Nanobody design against a Brevundimonas surface-adhesin E family protein

Target, a surface-adhesin E family protein from Brevundimonas: MHNLLVAILFGSFTSATLQTEPATPPPERLDDAGVSDWLDTYIEMEGWAVIAADGVAVALGSPDGVIVRADGDLQAQIRHEYYRPTTIGPFQTSSNLQTRVIDCEERRHRVISMTLFEGHNLHGQLASQNNDSASWTTPSEGSVAYRVMNRVCRAPSEGESLPLAR

Starting nanobody, numbered sequentially rather than by an antibody scheme: QVQLQESGGGLVQAGGSLRLSCAASGYLFFIYDFGWYRQAPGKEREFVAAITRRGKTNYADSVKGRFTISRDNAKNTVYLQMNSLKPEDTAVYYCAATDGFSPGYVYWGQGTQVTVSS

Co-folded model of the target and the binder:
Amino acid sequence: MHNLLVAILFGSFTSATLQTEPATPPPERLDDAGVSDWLDTYIEMEGWAVIAADGVAVALGSPDGVIVRADGDLQAQIRHEYYRPTTIGPFQTSSNLQTRVIDCEERRHRVISMTLFEGHNLHGQLASQNNDSASWTTPSEGSVAYRVMNRVCRAPSEGESLPLAR
Amino acid sequence: QVQLQESGGGLVQAGGSLRLSCAASGYLFFIYDFGWYRQAPGKEREFVAAITRRGKTNYADSVKGRFTISRDNAKNTVYLQMNSLKPEDTAVYYCAATDGFSPGYVYWGQGTQVTVSS
């Protein structure tokens, strides 16, 4: 498309090439089926599982990335994939990676590392901050952050595993 | 967290059919894998069928070809179609769910009785 626009520069103009269209379209619908289809089509999920979602993003957790800290707090890797590019400070970002420390007893968390990416799937790093001394916050009930905390704080179970399809 | 409620159990003659439903309520139905288990009196709970969030299925050998598991993501419901029922299929049938973030944690329904008479 933009190559046709470039080829026309020698004598006349035709329809513009839409070079600014997103590489990844948003979900066609924001219901469960639409978000699920979008994840299956565009999002690299190996090593990640969905832990929360809302009308703007999916939050993914790494089950293998949960660490029990010496003080008993949990440390987890949380990844957000935005349906549309989202403005954070001076950046347009489609995904981020956070390291969170979660105090399950007091029901509070802090973000000790955050990296913003221009594209989905953690591609195109824009900015990164580390703050090991980040302040605690208490997520509002019903928020994505609250649901993430609840999922991370859930104790492992000895219940029977489902035999998944071969 | 998800809550599961089975329905559709009852009394049926051998050779008959029955369809069980598992209504899932809660957040993000599409992230769960589902299954059916059954338990006859005095016996251990046994696997019957499973379906992944992407629709891939697995069956116990004793029900393969007779039972079909399916899911309807629009209705947040999982089904077990049971055909060619035998007295040996008599049990309480439980719906179960797990997710990929905590796969060792299984959510259980309360169960529905299926009785197959000769």
């Amino acid at each position: 498309m933009h190559n046709l626009l470039v080829a026309i520069l020698f004598g006349s103009f035709t329809s513009a090439t839409l070079q600014t269209e997103p590489a990844t379209p948003p979900p066609e619908r924001l219901d469960d089926a639409g978000v699920s289809d979008w994840l299956d089509t565009y999002i690299e999920m190996e090593g990640w599982a969905v832990i929360a979602a809302d009308g703007v993003a999916v939050a993914l957790g790494s089950p293998d990335g949960v660490i029990v800290r010496a003080d008993g707090d949990l440390q987890a890797q949380i990844r957000h994939e935005y349906y549309r590019p989202t403005t954070i400070g001076p950046f347009q970002t489609s995904s981020n990676l956070q390291t969170r420390v979660i105090d399950c007893e007091e029901r509070r968390h802090r973000v000790i590392s955050m990296t913003l990416f221009e594209g989905h799937n953690l591609h195109g790093q824009l900015a990164s901050q580390n703050n090991d001394s980040a302040s605690w916050t208490t997520p509002s009930e019903g928020s994505v952050a609250y649901r993430v905390m609840n999922r991370v704080c859930r104790a492992p179970s000895e219940g029977e595993s489902l035999p998944l399809a071969r | 967290q998800v809550q599961l409620q089975e329905s559709g159990g009852g009394l049926v003659q051998a050779g008959g059919s029955l369809r069980l439903s598992c209504a899932a309520s809660g957040y993000l139905f599409f992230i769960y894998d589902f299954g059916w288990y059954r338990q006859a009196p005095g016996k251990e709970r046994e696997f019957v069928a499973a379906i992944t969030r992407r629709g891939k299925t697995n069956y116990a050998d004793s029900v393969k070809g007779r039972f079909t598991i399916s899911r309807d993501n629009a209705k947040n419901t999982v089904y077990l179609q049971m055909n060619s029922l035998k007295p040996e299929d008599t049990a309480v049938y439980y719906c179960a769910a797990t997710d990929g973030f905590s796969p060792g944690y299984v959510y259980w329904g309360q169960g529905t009785q299926v009785t197959v008479s000769s």

Every structure and effect reported here comes from computational prediction, not from measurement.

1. Flag on Y27Q/D33Y: predicted affinity loss against the starting design, which remains the reference. In that design, binder Tyr27 in CDR1 lies against target Ala52 and Arg147 and hydrogen-bonds to the Ala53 backbone, while binder Asp33 touches target Leu164. The candidate cannot be placed reliably on the target, and either change could be responsible.

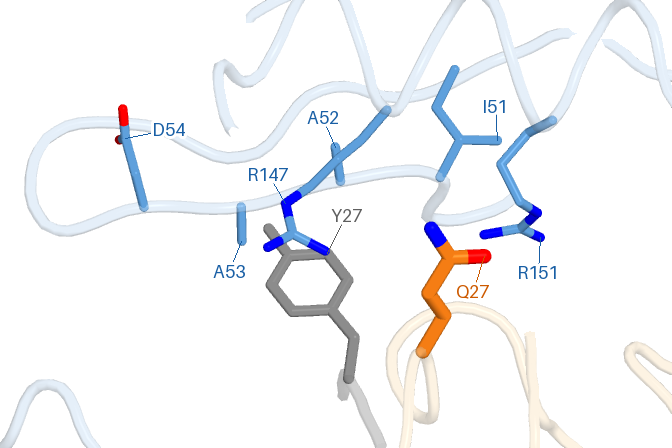
Y27Q laid onto the reference pose, with the old side chain gray, the new one orange and target residues, including Ala52, Ala53 and Arg147, blue. These views use one predicted model apiece and draw its polar contacts as dashes; some don't hold up in repeat predictions, and the text doesn't count them.

2. For the F30L/F34Y candidate, predicted affinity declines. Binder Phe30 in CDR1 rests on a target helix at Asp32, Ser36 and Leu39, whereas binder Phe34 only grazes target Leu162. Leucine may cover the helix less well, but the new pose is uncertain and the changes are not tested separately.

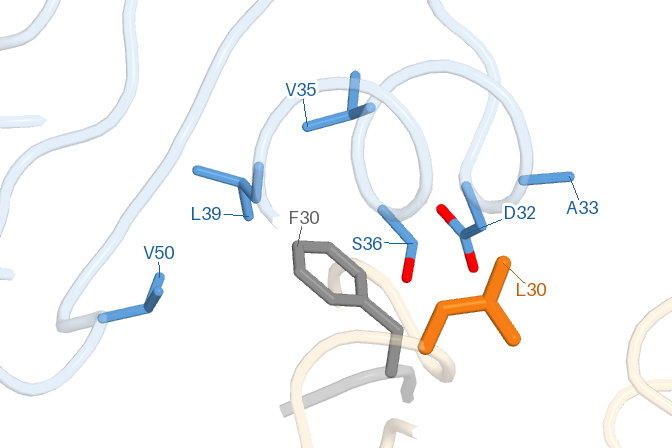
F30L beside target Asp32, Val35, Ser36 and Leu39.

3. The model suggests that L28Y leaves affinity lower than before. Binder Leu28 in CDR1 sits against target Ala52 and Ala53, and with tyrosine no dependable pose emerges. A rigid, bulky ring may fit this spot poorly.

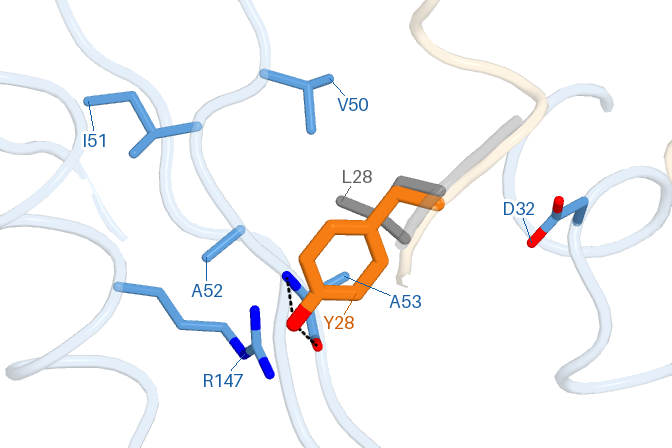
L28Y near target Asp32, Ala52 and Ala53.

4. The binder is altered by F101V, and its predicted grip loosens. Binder Phe101 in CDR3 nestles among target Ile51, Gly61, Ser62, Pro63, Val66, Arg151 and Val152. The candidate's placement is unresolved, but valine is probably too small to fill this largely nonpolar pocket.

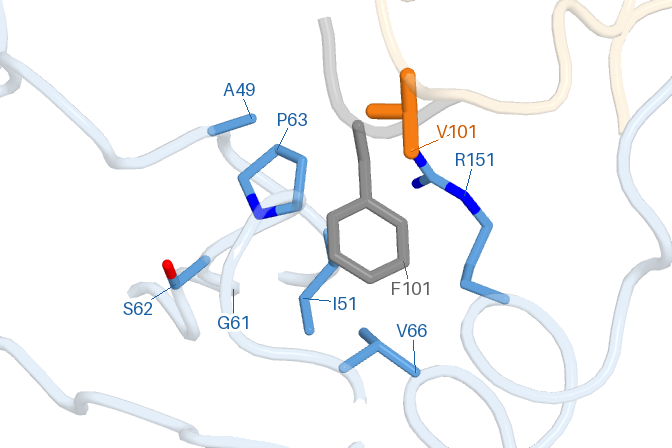
F101V laid onto the reference pose among target Ile51, Pro63, Val66 and Arg151.

5. Built from the reference, D33I/F101S is predicted to be the weaker binder. It replaces both the aspartate beside target Leu164 and the ring in the pocket, and yields no trustworthy new contacts. A small polar serine plausibly leaves the pocket empty, though D33I may also contribute.

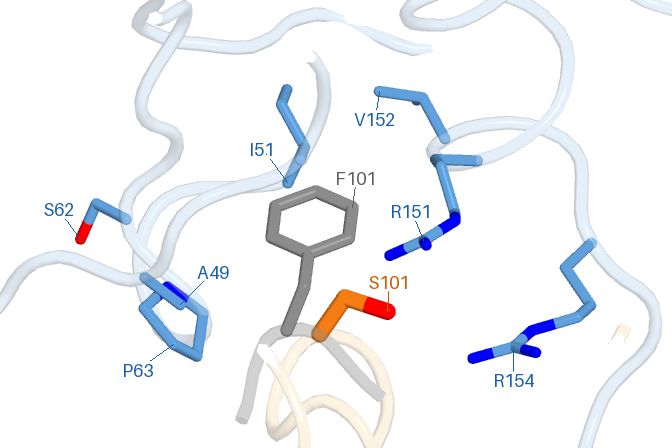
F101S among target Ile51, Pro63, Arg151 and Val152.

6. Incorporating L28I/D99A is expected to reduce affinity. Binder Asp99 in CDR3 forms salt bridges with target Arg151 and Arg154, which alanine cannot do, and isoleucine reshapes the side chain next to target Ala52 and Ala53. Lost charge pairing is a reasonable explanation, but the changes come together and the pose is unreliable.

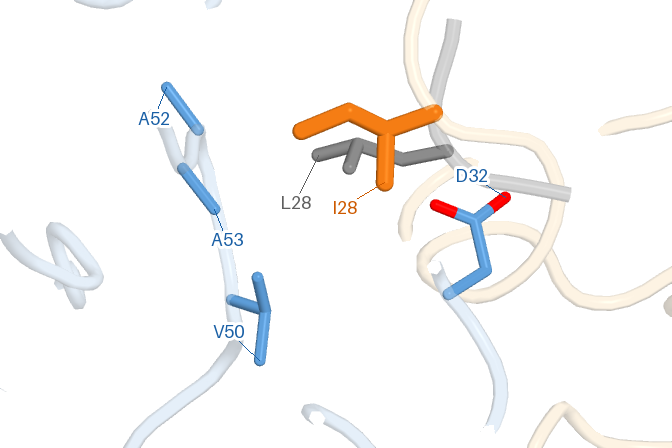
L28I near target Asp32, Val50, Ala52 and Ala53.

7. Flag on L28R/S102L: predicted affinity gain. Where leucine offered only nonpolar contact, binder Arg28 forms a salt bridge with target Asp32 and hydrogen-bonds to the target backbone at Leu30 and Ala53. In CDR3, Leu102 gives up serine's hydrogen bond to target Arg154 and lies along target Arg151, Arg154 and Ala155, where the arginines' hydrocarbon stems can suit a nonpolar partner. Binder Phe30 also reaches target Val35. Either change may carry the gain, and both enter the new reference.

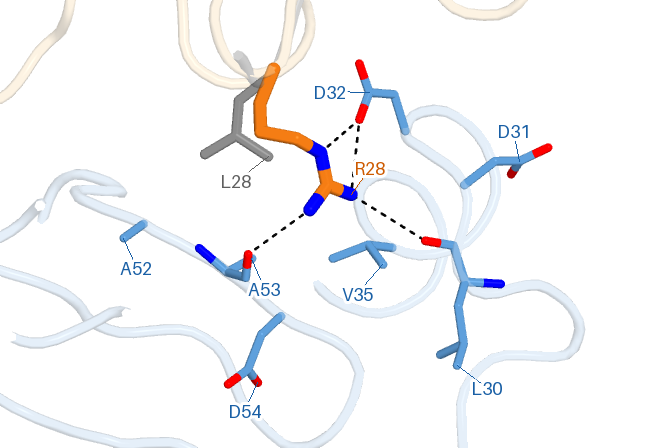
L28R near target Leu30, Asp32 and Ala53.

8. For the Y27N candidate, computed affinity declines. Binder Tyr27 still spans target Ala52, Ala53 and Arg147 in the reference, while the asparagine version finds no convincing pose. This isolated change suggests that a short polar side chain cannot replace tyrosine's ring and reach.

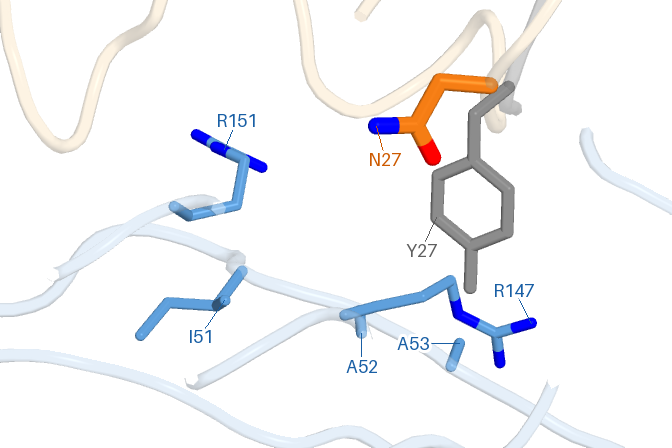
Y27N beside target Ala52, Ala53 and Arg147.

9. The model suggests that Y27E/P103T leaves affinity far lower than before. Glutamate removes the ring that lies against target Ala52 and Arg147, and threonine replaces a CDR3 proline that only brushes target Pro63 and Glu160 to Leu162. Losing proline might also loosen the loop, but without a reliable pose the contacts cannot explain the size of the drop.

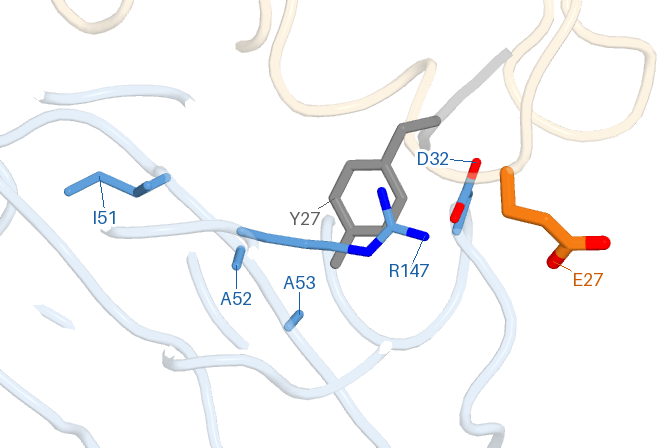
Y27E laid onto the reference pose beside target Ala52, Ala53 and Arg147.

10. The binder is altered by R54N/G104R, and its modelled grip tightens. In CDR2, Asn54 loses arginine's salt bridge to target Asp40 and scarcely reaches that residue. In CDR3, Arg104 keeps glycine's backbone hydrogen bond to target Glu160, loses the one to Gly159, and rests against Glu158 and Gly159. Binder Asn73 gains a hydrogen bond to target Ser36. A positive side chain may suit the acidic stretch around target Glu158, although neither change is isolated. Both are carried forward.

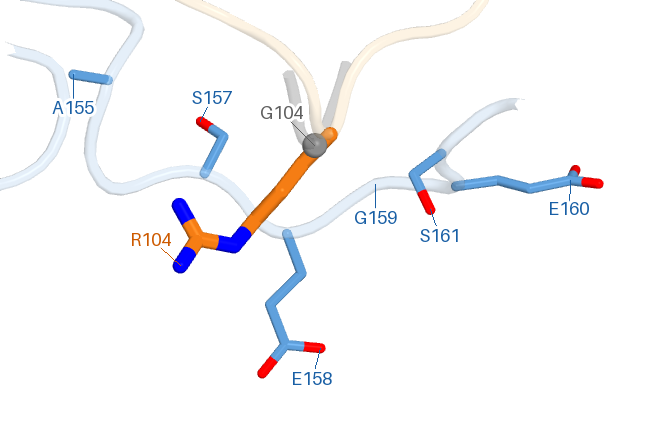
G104R alongside target Glu158, Gly159 and Glu160.

11. Built from this reference, P103R/Y105V is predicted to be a much stronger binder. Proline made little contact, but binder Arg103 lies on target Pro63, forms a salt bridge with Asp64 and hydrogen-bonds through its backbone to Ser161. Binder Val105 trades tyrosine's contacts with target Arg154 and Ser157 for contacts with Glu160 and Leu162, including a backbone-to-backbone hydrogen bond with Glu160. Framework Arg45 also pairs with target Glu160. Together the changes appear to seat CDR3 better between the target's Pro63 loop and its C-terminal tail, and the candidate becomes the reference.

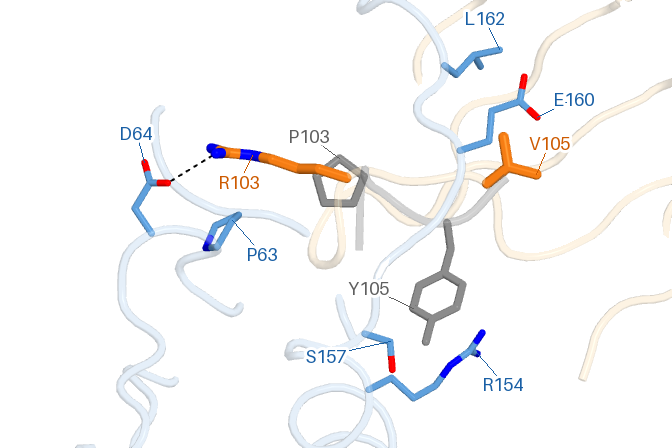
P103R/Y105V with target Pro63, Asp64, Glu160 and Leu162.

12. Incorporating A50S is expected to leave affinity about the same. Binder Ala50 in CDR2 skims target Pro163 and Ala165, and serine makes no lasting contact. Framework contacts with the tail drop away, including the salt bridge from binder Arg45 to target Glu160, which suggests that this bridge is dispensable. The reference keeps alanine.

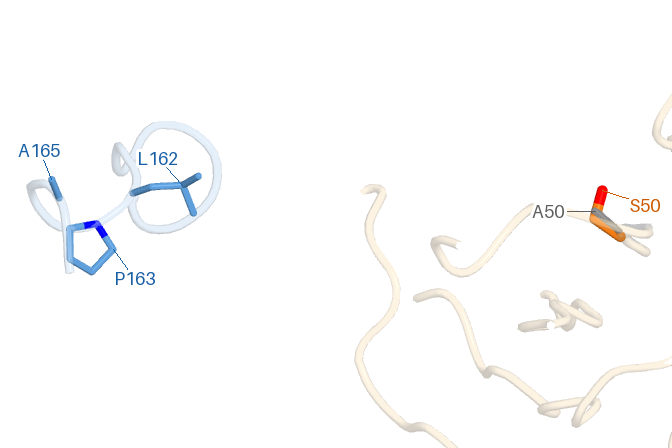
A50S near target Leu162, Pro163 and Ala165.

13. Flag on Y27A/G100T: predicted affinity loss. Binder Ala27 retains none of tyrosine's contacts with target Ala52, Ala53 and Arg147, while Thr100 in CDR3, like glycine, only grazes target Ala49 and Pro63. Binder Arg28 also loses its hydrogen bond to target Leu30, and binder Phe30 leaves target Leu39 and Ala53. This is consistent with tyrosine bracing CDR1, although a cost from G100T cannot be excluded.

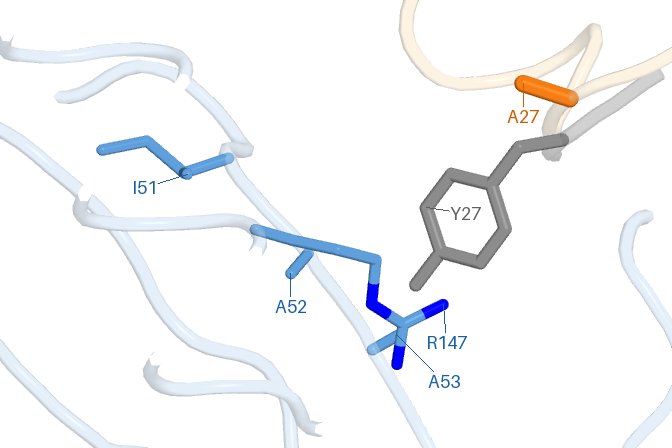
Y27A beside target Ile51, Ala52, Ala53 and Arg147.

14. For the T98A candidate, predicted affinity improves. Threonine and alanine at this CDR3 position both touch target Leu162, so the visible differences lie elsewhere. Binder Asp33 and Thr52 gain contact with target Leu164 and binder Tyr37 with target Glu160, while binder Val106 leaves target Arg154. The smaller side chain may let the tail settle closer. This candidate becomes the reference.

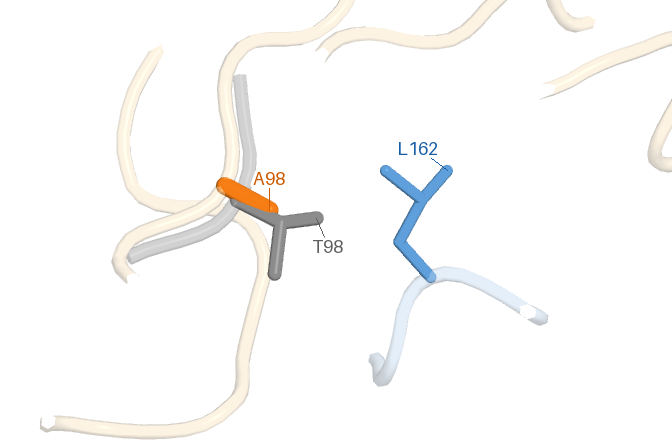
T98A beside target Leu162.

15. The model suggests that F34V/F101L leaves affinity lower than before. Binder Leu101 stays in the pocket but misses target Ser62 and Val66, which phenylalanine reaches, and neighbouring Leu102 loses target Arg151 and Ala155. Binder position 34 remains marginal to target Leu162. Incomplete pocket filling would agree with F101V, though F34V could also disturb the nanobody's own packing.

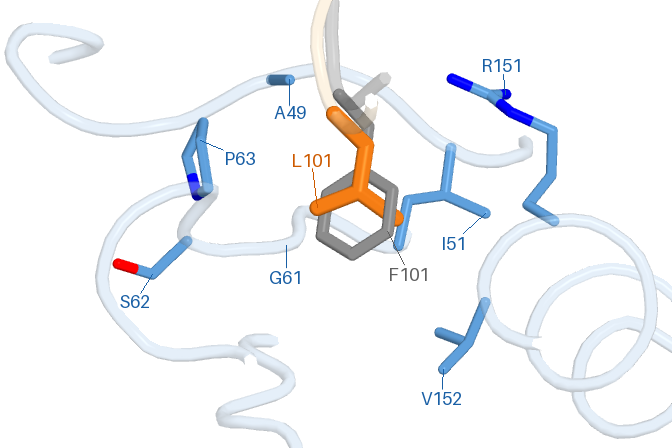
F101L among target Ile51, Gly61, Pro63, Arg151 and Val152.

16. The binder is altered by R28G/R103P, and its predicted grip loosens sharply. Binder Gly28 loses the salt bridge to target Asp32 and the hydrogen bonds to Leu30 and Ala53. Binder Pro103 loses target Pro63 and Asp64 and merely brushes Ser161. Binder Leu102 also slips off target Arg151 and Ala155. Weakening CDR1 and CDR3 at once probably explains the large drop, but the share of each is unknown.

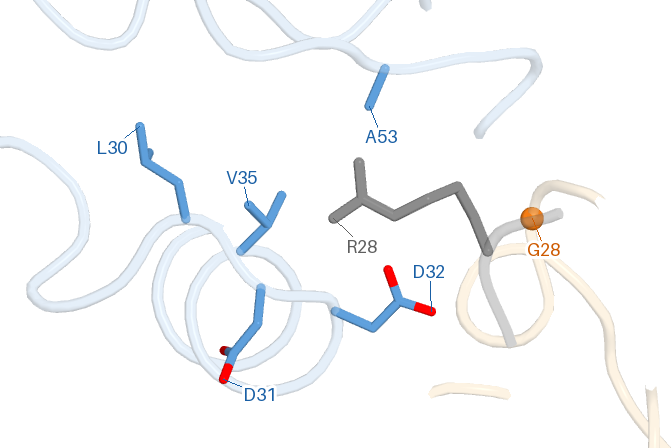
R28G near target Leu30, Asp32 and Ala53.

The best design is candidate 14, which carries L28R/R54N/T98A/S102L/P103R/G104R/Y105V. Its complex is confidently modelled, and it is predicted to bind far better than the start.

Final nanobody: QVQLQESGGGLVQAGGSLRLSCAASGYRFFIYDFGWYRQAPGKEREFVAAITRNGKTNYADSVKGRFTISRDNAKNTVYLQMNSLKPEDTAVYYCAAADGFLRRVVYWGQGTQVTVSS

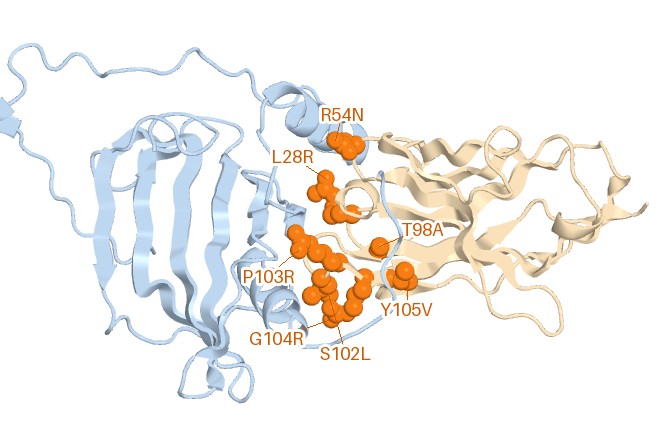
The whole final complex, with the target pale blue, the binder pale orange and the side chains that differ from the start as orange spheres.

The predictions favor aromatic anchors at binder positions 27 and 101: tyrosine against target Ala52, Ala53 and Arg147, and phenylalanine in the pocket lined by target Ile51, Pro63, Val66 and Val152. Around them, they favor complementary charges, with binder Arg28 at target Asp32, binder Arg103 at target Asp64 and binder Arg104 near target Glu158. Nonpolar Leu102 covers the target's Arg151 helix, and Val105 pairs its backbone with target Glu160. These arginines and aliphatic residues all arrive in paired changes, so their individual value is inferred. The same caution applies to keeping binder Phe30 on the target's Ser36 helix and binder Asp99 at target Arg151. Alanine at binder position 98, beside target Leu162, is favored over threonine on its own evidence.

The predictions argue against smaller, nonaromatic residues at binder positions 27 and 101, tyrosine at 28, and removing the arginines at 28 and 103 together.